A binder at this site on the DUF4411 family protein from Bacilli had to cover nonpolar side chains on a largely helical surface while accommodating the lysines, glutamines and acidic residues among them. Burying the first kind is generally favorable, whereas burying the second without polar partners is costly. All structures and binding changes described here were predicted by computation, and none was measured.

Target sequence: MNHKKYILDTNTFIISYKQFYQFETFPSYWKKLSEATKDSVFLLDCIFEELSPNGKKEDDMDEMDFWLQNDFLGNHIKEKQRTDILQKYAEILQYVADSEFYNENALKKWANPKVADPWIIATACCDNCVIVTNEVSNSKLNAGSPTGDVKIPNVANQFGVSVISLFDFQKAFKFKF

Starting minibinder, 63 residues: SPVDRLYELLEMLSEAVDAEDEARFEAVAAEFREVIPKVEEQKAEEAYLTHMRLAYRLYRLIQ

This is the structural model for those sequences.
Amino acid sequence: MNHKKYILDTNTFIISYKQFYQFETFPSYWKKLSEATKDSVFLLDCIFEELSPNGKKEDDMDEMDFWLQNDFLGNHIKEKQRTDILQKYAEILQYVADSEFYNENALKKWANPKVADPWIIATACCDNCVIVTNEVSNSKLNAGSPTGDVKIPNVANQFGVSVISLFDFQKAFKFKF
Amino acid sequence: SPVDRLYELLEMLSEAVDAEDEARFEAVAAEFREVIPKVEEQKAEEAYLTHMRLAYRLYRLIQ
Repeated sequence: MNHKKYILDTNTFIISYKQFYQFETFPSYWKKLSEATKDSVFLLDCIFEELSPNGKKEDDMDEMDFWLQNDFLGNHIKEKQRTDILQKYAEILQYVADSEFYNENALKKWANPKVADPWIIATACCDNCVIVTNEVSNSKLNAGSPTGDVKIPNVANQFGVSVISLFDFQKAFKFKF
Repeated sequence: SPVDRLYELLEMLSEAVDAEDEARFEAVAAEFREVIPKVEEQKAEEAYLTHMRLAYRLYRLIQ
């Protein structure tokens, strides 16, 4: 049985929560997602921290904070403590550094370890995950005109990592029950 | 732990490059170089050496 594993980026969670599946209107979505976090949906440490920053005041905690604390049923991935992920992360940054498609501003952006994008690709590569993001590939990559516009879909493809939209994830997620 | 410190130092290197702060970069890079040999796992050490080289590549842009 082919069991697909997914990594959702931060914006995919935010858009789901704030625009499409408000907790009071769509509690069944969040219940299905919760069950999926046991073995199918994974978050990196860095994504978890972006969604629910450490030290957040009780008055500022919302339904997403409660869901992350109580209904995320798996363990988030500690990407910075895994040597295999660290090695792949370095390979991804080296690719951006050496690629004729990218200038030094692309490397500067992604070499910041607070930027999740290369960590997501590295982790997906090591753990055979599909990345879920609405980020759009740069269709204008050209060796004659290097760009600072580095995107997850373009680089993930270079490393053999599948990327799907939130819409396609939701179709697969609902279809599986 | 040395691994945790190296992660912090990567953040500080990135911040120094963004700020074009040569003195800050050189201080952080010196500590980074000192901590790398304390990482016992060879594959992790090699990965952090790659990160150091990439940081120096970006640093030369602020020279």

Each step mutated the parent, meaning the best design up to that point. Mutations always refer to the binder.

## Step 1: positions 11, 48 and 61

When it came to E11→L, Y48→R and L61→M, predicted binding got much worse. In the parent, E11 on helix 1 lay against target P113 and K114, while Y48 and L61 on helix 3 met target L86 and E104, respectively. The variant could not be placed reliably. Removing an acid near a lysine or putting a charge beside a leucine may have hurt, but the effects could not be separated.

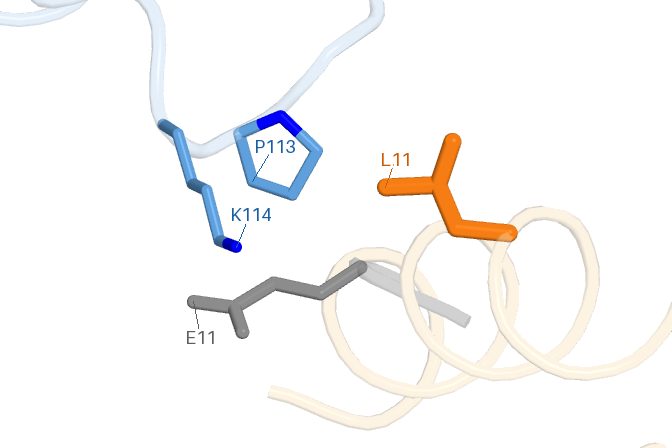
E11→L overlaid on the parent's pose near target P113 and K114, with the old side chain gray, the new one orange and target residues blue. Here and below, any dashes link polar atoms that lie close in one sampled model; a bond that most other predictions lack is treated as absent in the text.

## Step 2: position 54

For the binder carrying L54→Q, modelled association was strongly disfavored relative to the parent. The helix 3 leucine had rested against target L93 and Q94, and no dependable binding geometry emerged without it. A polar amide was probably a poor substitute in this nonpolar contact.

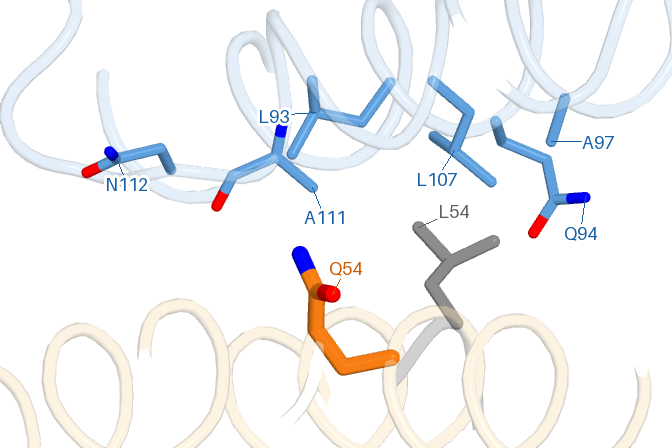
L54→Q overlaid on the parent's pose among target residues including L93, Q94 and L107.

## Step 3: position 18

The computed outcome of D18→P was a greatly destabilized complex, with no trustworthy pose. D18 on helix 1 had formed a salt bridge with target K108. Proline removed that charge and, lacking a backbone amide hydrogen, may also have distorted the helix.

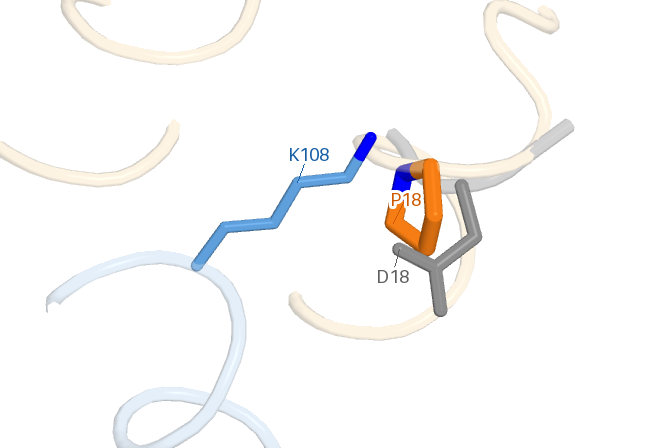
D18→P overlaid on the parent's pose beside target K108.

## Step 4: positions 10, 53 and 54

With L10→Y, R53→M and L54→S, predicted binding fell sharply. L10 on helix 1 had touched target P113, and L54 had covered target L93 and Q94, while R53 had no consistent partner. The variant's placement was uncertain. Losing the leucine at 54 was a plausible cause given step 2, though the other mutations could have contributed.

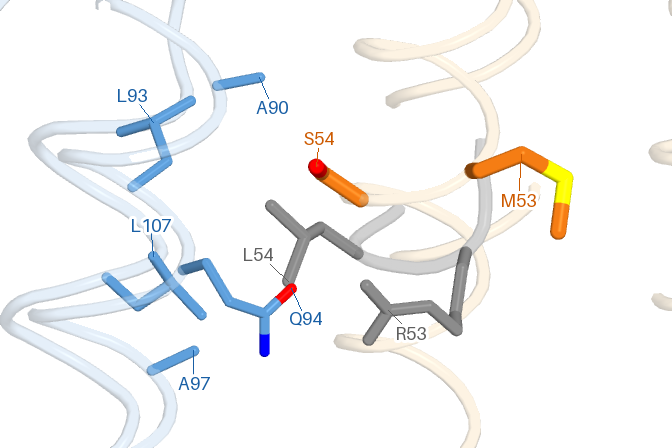
L54→S and R53→M with target A90, L93, Q94, A97 and L107.

## Step 5: position 47

For the binder carrying A47→I, association was predicted to be far less favorable than for the parent. This helix 3 alanine had sat against target L86 and Q87. No reliable pose was found, so crowding by the larger, branched side chain remained an inference.

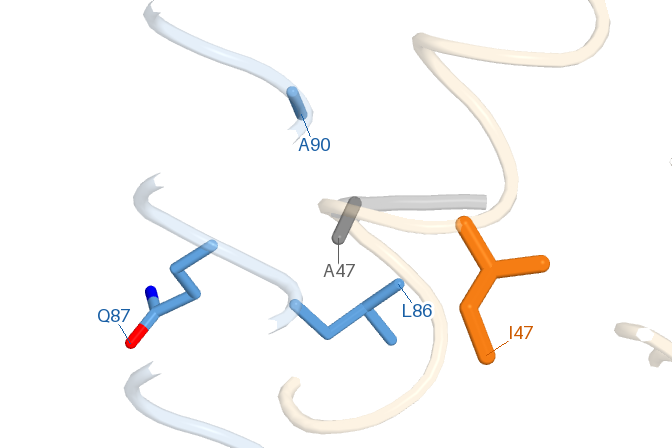
A47→I overlaid on the parent's pose near target L86, Q87 and A90.

## Step 6: position 47

The modelled outcome of A47→L was a much less stable complex. Leucine branches farther from the backbone than isoleucine and suits helices better, yet it also gave no convincing arrangement. Limited room beside target L86 and Q87 was the simplest reading of both results.

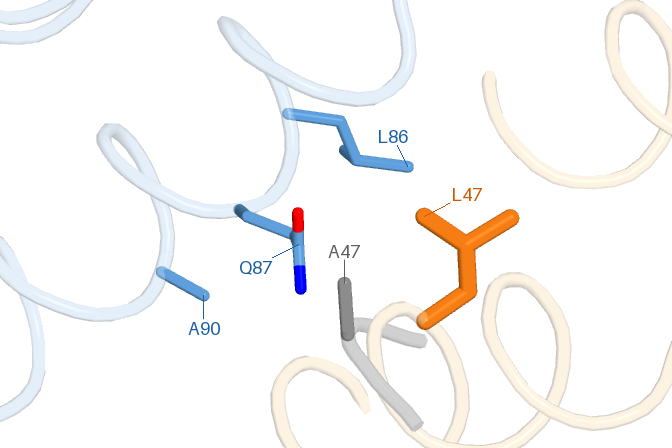
A47→L overlaid on the parent's pose near target L86, Q87 and A90.

## Step 7: positions 45, 48 and 51

As for E45→D, Y48→F and H51→Y, expected binding became much weaker. On helix 3, Y48 had contacted target L86 and H51 had contacted target Y89 and A90, while E45 made no lasting contact. The variant had no well-defined pose. A bulkier ring at 51, a missing hydroxyl at 48 or aspartate's low helix propensity could each have mattered. The starting design remained the parent.

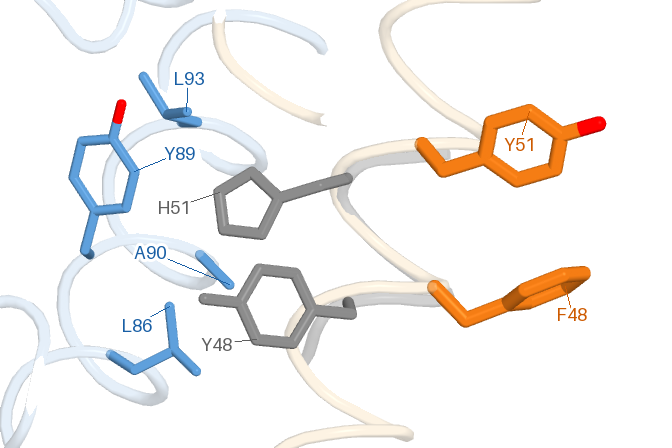
Y48→F and H51→Y overlaid on the parent's pose with target L86, Y89, A90 and L93.

## Step 8: position 7

For the binder carrying Y7→F, computed association was strongly favored over the parent. The helix 1 tyrosine had leaned on target K80 and P113 and hydrogen-bonded to the P113 backbone. Phenylalanine kept the K80 contact, gave up P113 and met target W119 instead. Binder E11 also gained a salt bridge with target K114.

Without a hydroxyl to satisfy, the ring apparently settled into nonpolar packing that, together with the new ion pair, outweighed the lost hydrogen bond. This variant became the parent.

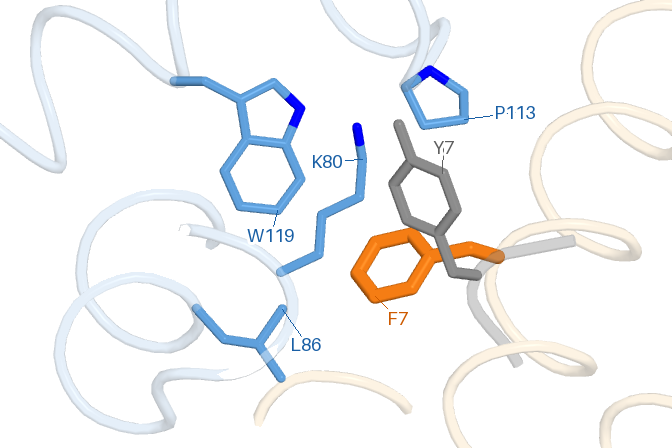
Y7→F with target K80, L86, P113 and W119.

## Step 9: positions 18, 47 and 48

Together, D18→N, A47→S and Y48→F were predicted to destabilize the complex severely. In the parent, D18 had paired with target K108, and both A47 and Y48 had touched target L86. The new contacts could not be established. Neutralizing D18 would have removed its salt bridge, but this step did not isolate that effect.

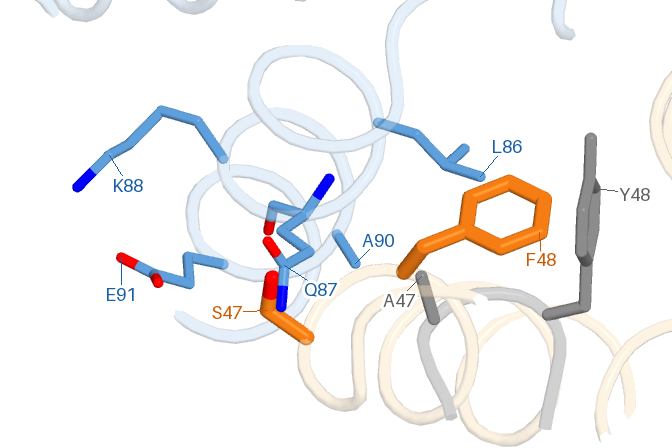
A47→S and Y48→F overlaid on the parent's pose near target residues including L86, Q87 and A90.

## Step 10: positions 14, 18 and 57

When it came to S14→A, D18→E and R57→A, modelled binding got far worse, leaving no credible pose. S14 had touched target N112, and D18 had paired with target K108. R57 on helix 3 had lain against target A97, hydrogen-bonded to its backbone and formed a salt bridge with target D98. Alanine could supply neither polar interaction, which made R57→A a likely but unproven contributor.

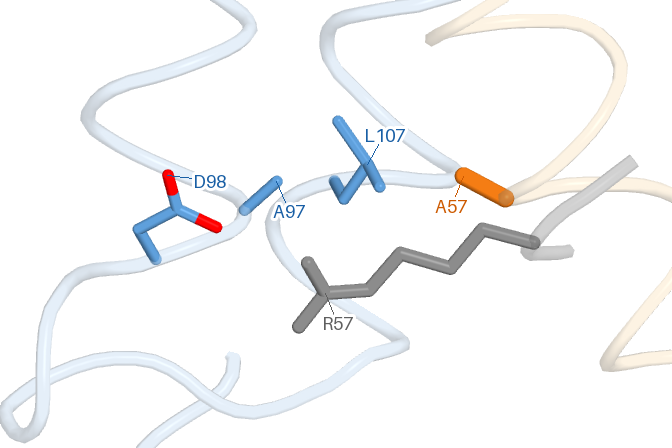
R57→A overlaid on the parent's pose with target A97, D98 and L107.

## Step 11: positions 35, 45 and 47

For the binder carrying V35→T, E45→K and A47→S, predicted association was favored over the parent. Position 35 on helix 2 and position 45 on helix 3 had no persistent target contact before or after, and serine at 47 touched target L86 as alanine had. The contacts therefore did not explain the gain.

Serine was at least tolerated in this combination, which suggested that it had not caused the loss in step 9 by itself. All three mutations joined F7 in the new parent.

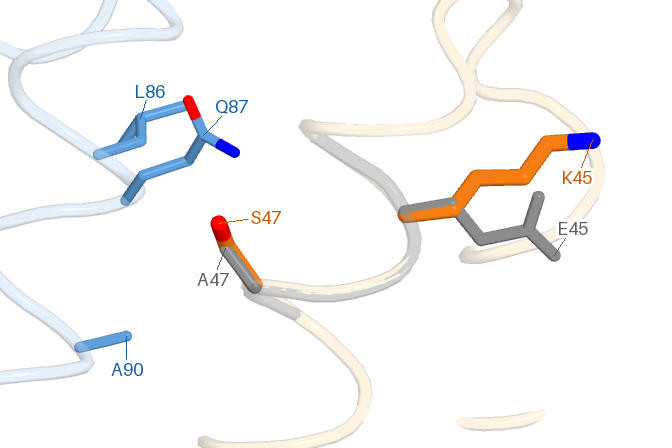
A47→S and E45→K with target L86, Q87 and A90.

## Step 12: position 44

The computed outcome of A44→T was a large loss of complex stability. The helix 3 alanine had only grazed target T83 and L86, whereas threonine hydrogen-bonded to T83. Elsewhere, binder F7 gained contact with target P113, but binder E11 lost its salt bridge to target K114 and binder V17 lost contact with target K108. The larger side chain may have shifted the binder, gaining a local bond at the expense of helix 1.

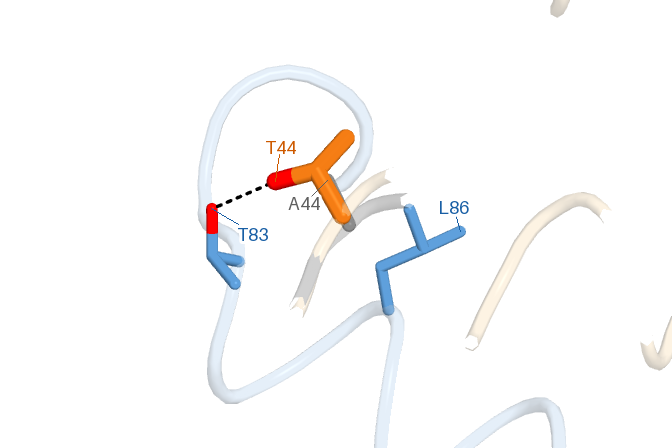
A44→T beside target T83 and L86.

## Step 13: position 41

With E41→D, predicted binding stayed about where it was. Both acids, sitting in a binder loop, touched target T83 and hydrogen-bonded to it. The loop presumably accommodated the shorter reach, and the parent was kept.

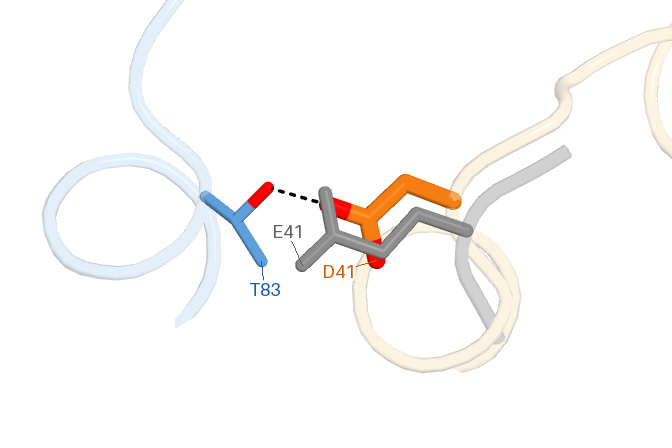
E41→D beside target T83.

## Step 14: position 37

For the binder carrying P37→E, modelled association was on par with the parent. Neither residue at this helix 2 position engaged the target consistently. Glutamate generally suits a helix better than proline, but no benefit appeared, and the mutation was not carried forward.

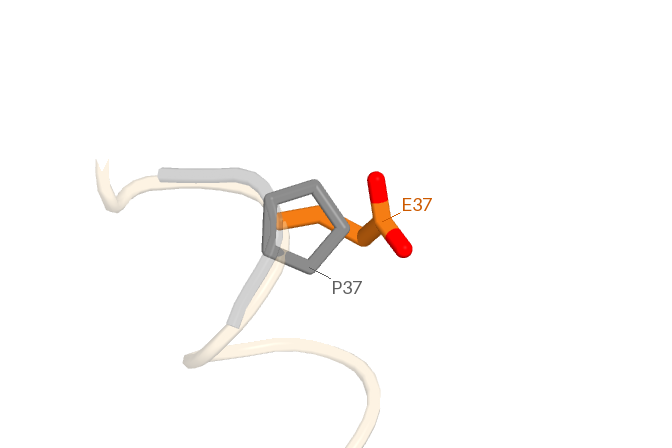
P37→E, with no target residue near enough to be drawn.

## Step 15: positions 41, 54 and 58

The predicted outcome of E41→S, L54→S and L58→I was a strongly destabilized complex of uncertain geometry. E41 had hydrogen-bonded to target T83, L54 had nestled among target L93, Q94 and L107, and L58 had met target L107 and K108. A polar residue at 54 again accompanied a large loss, although shortening residue 41 or changing the branching at 58 could also have hurt.

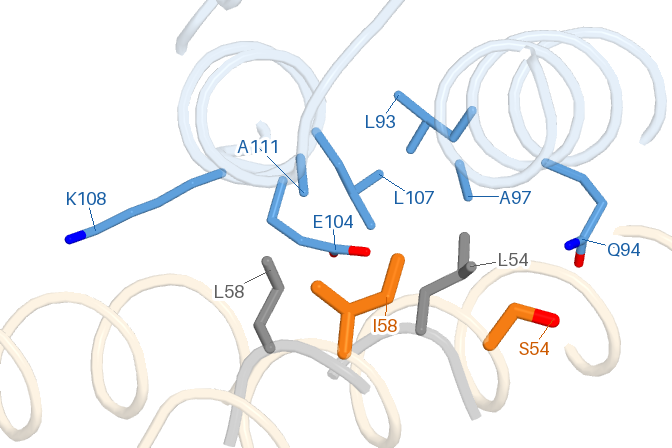
L58→I and L54→S overlaid on the parent's pose among target residues including L93, Q94, L107 and K108.

## Step 16: position 61

As for L61→Q, expected binding was essentially unchanged. Near the end of helix 3, glutamine lay against target E104 just as leucine had, suggesting that this contact did not require a hydrophobic residue. The parent retained its leucine.

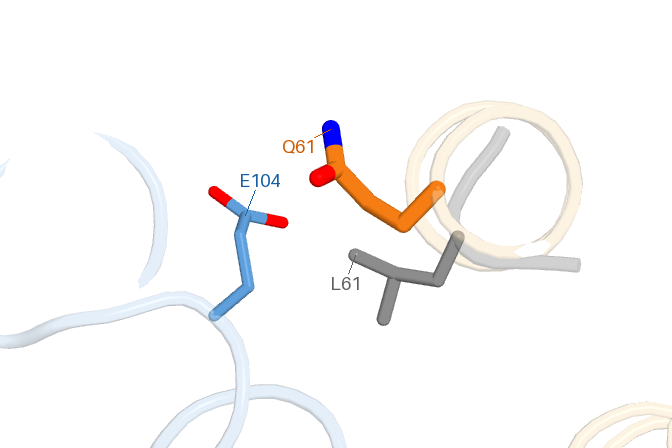
L61→Q beside target E104.

## The design and the target's preferences

The best design carried Y7→F, V35→T, E45→K and A47→S. It had a confidently modelled interface and was predicted to bind far better than the start.

Final sequence: SPVDRLFELLEMLSEAVDAEDEARFEAVAAEFRETIPKVEEQKAKESYLTHMRLAYRLYRLIQ

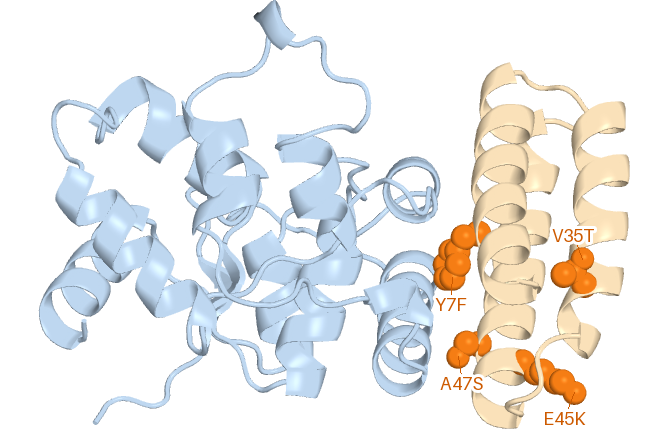
The whole final complex, with the target pale blue, the binder pale orange and side chains that differ from the start as orange spheres.

On helix 1, the predictions favored phenylalanine over tyrosine at 7, against target K80 and W119, the only gain traced to a single mutation. The best design also kept acids at 11 and 18 for target K114 and K108, with binder L10, S14 and V17 touching target P113, N112 and K108, respectively. Every replacement of D18 accompanied a large predicted loss, though only proline was tested alone.

On helix 3, the predictions favored small residues facing target T83 and L86: alanine at 44, and alanine or serine at 47. They also favored leucine at 54 against target L93 and L107. Binder Y48, H51 and L58 supplied further packing, and R57 paired with target D98 and E104. These four were changed only in combinations, so keeping them was prudent rather than shown to be necessary.

There was latitude for either acid at 41, glutamate at 37 and glutamine at 61. The predictions argued against polar residues at 54, proline at 18, bulky aliphatic residues at 47 and threonine at 44, even though that threonine added a hydrogen bond.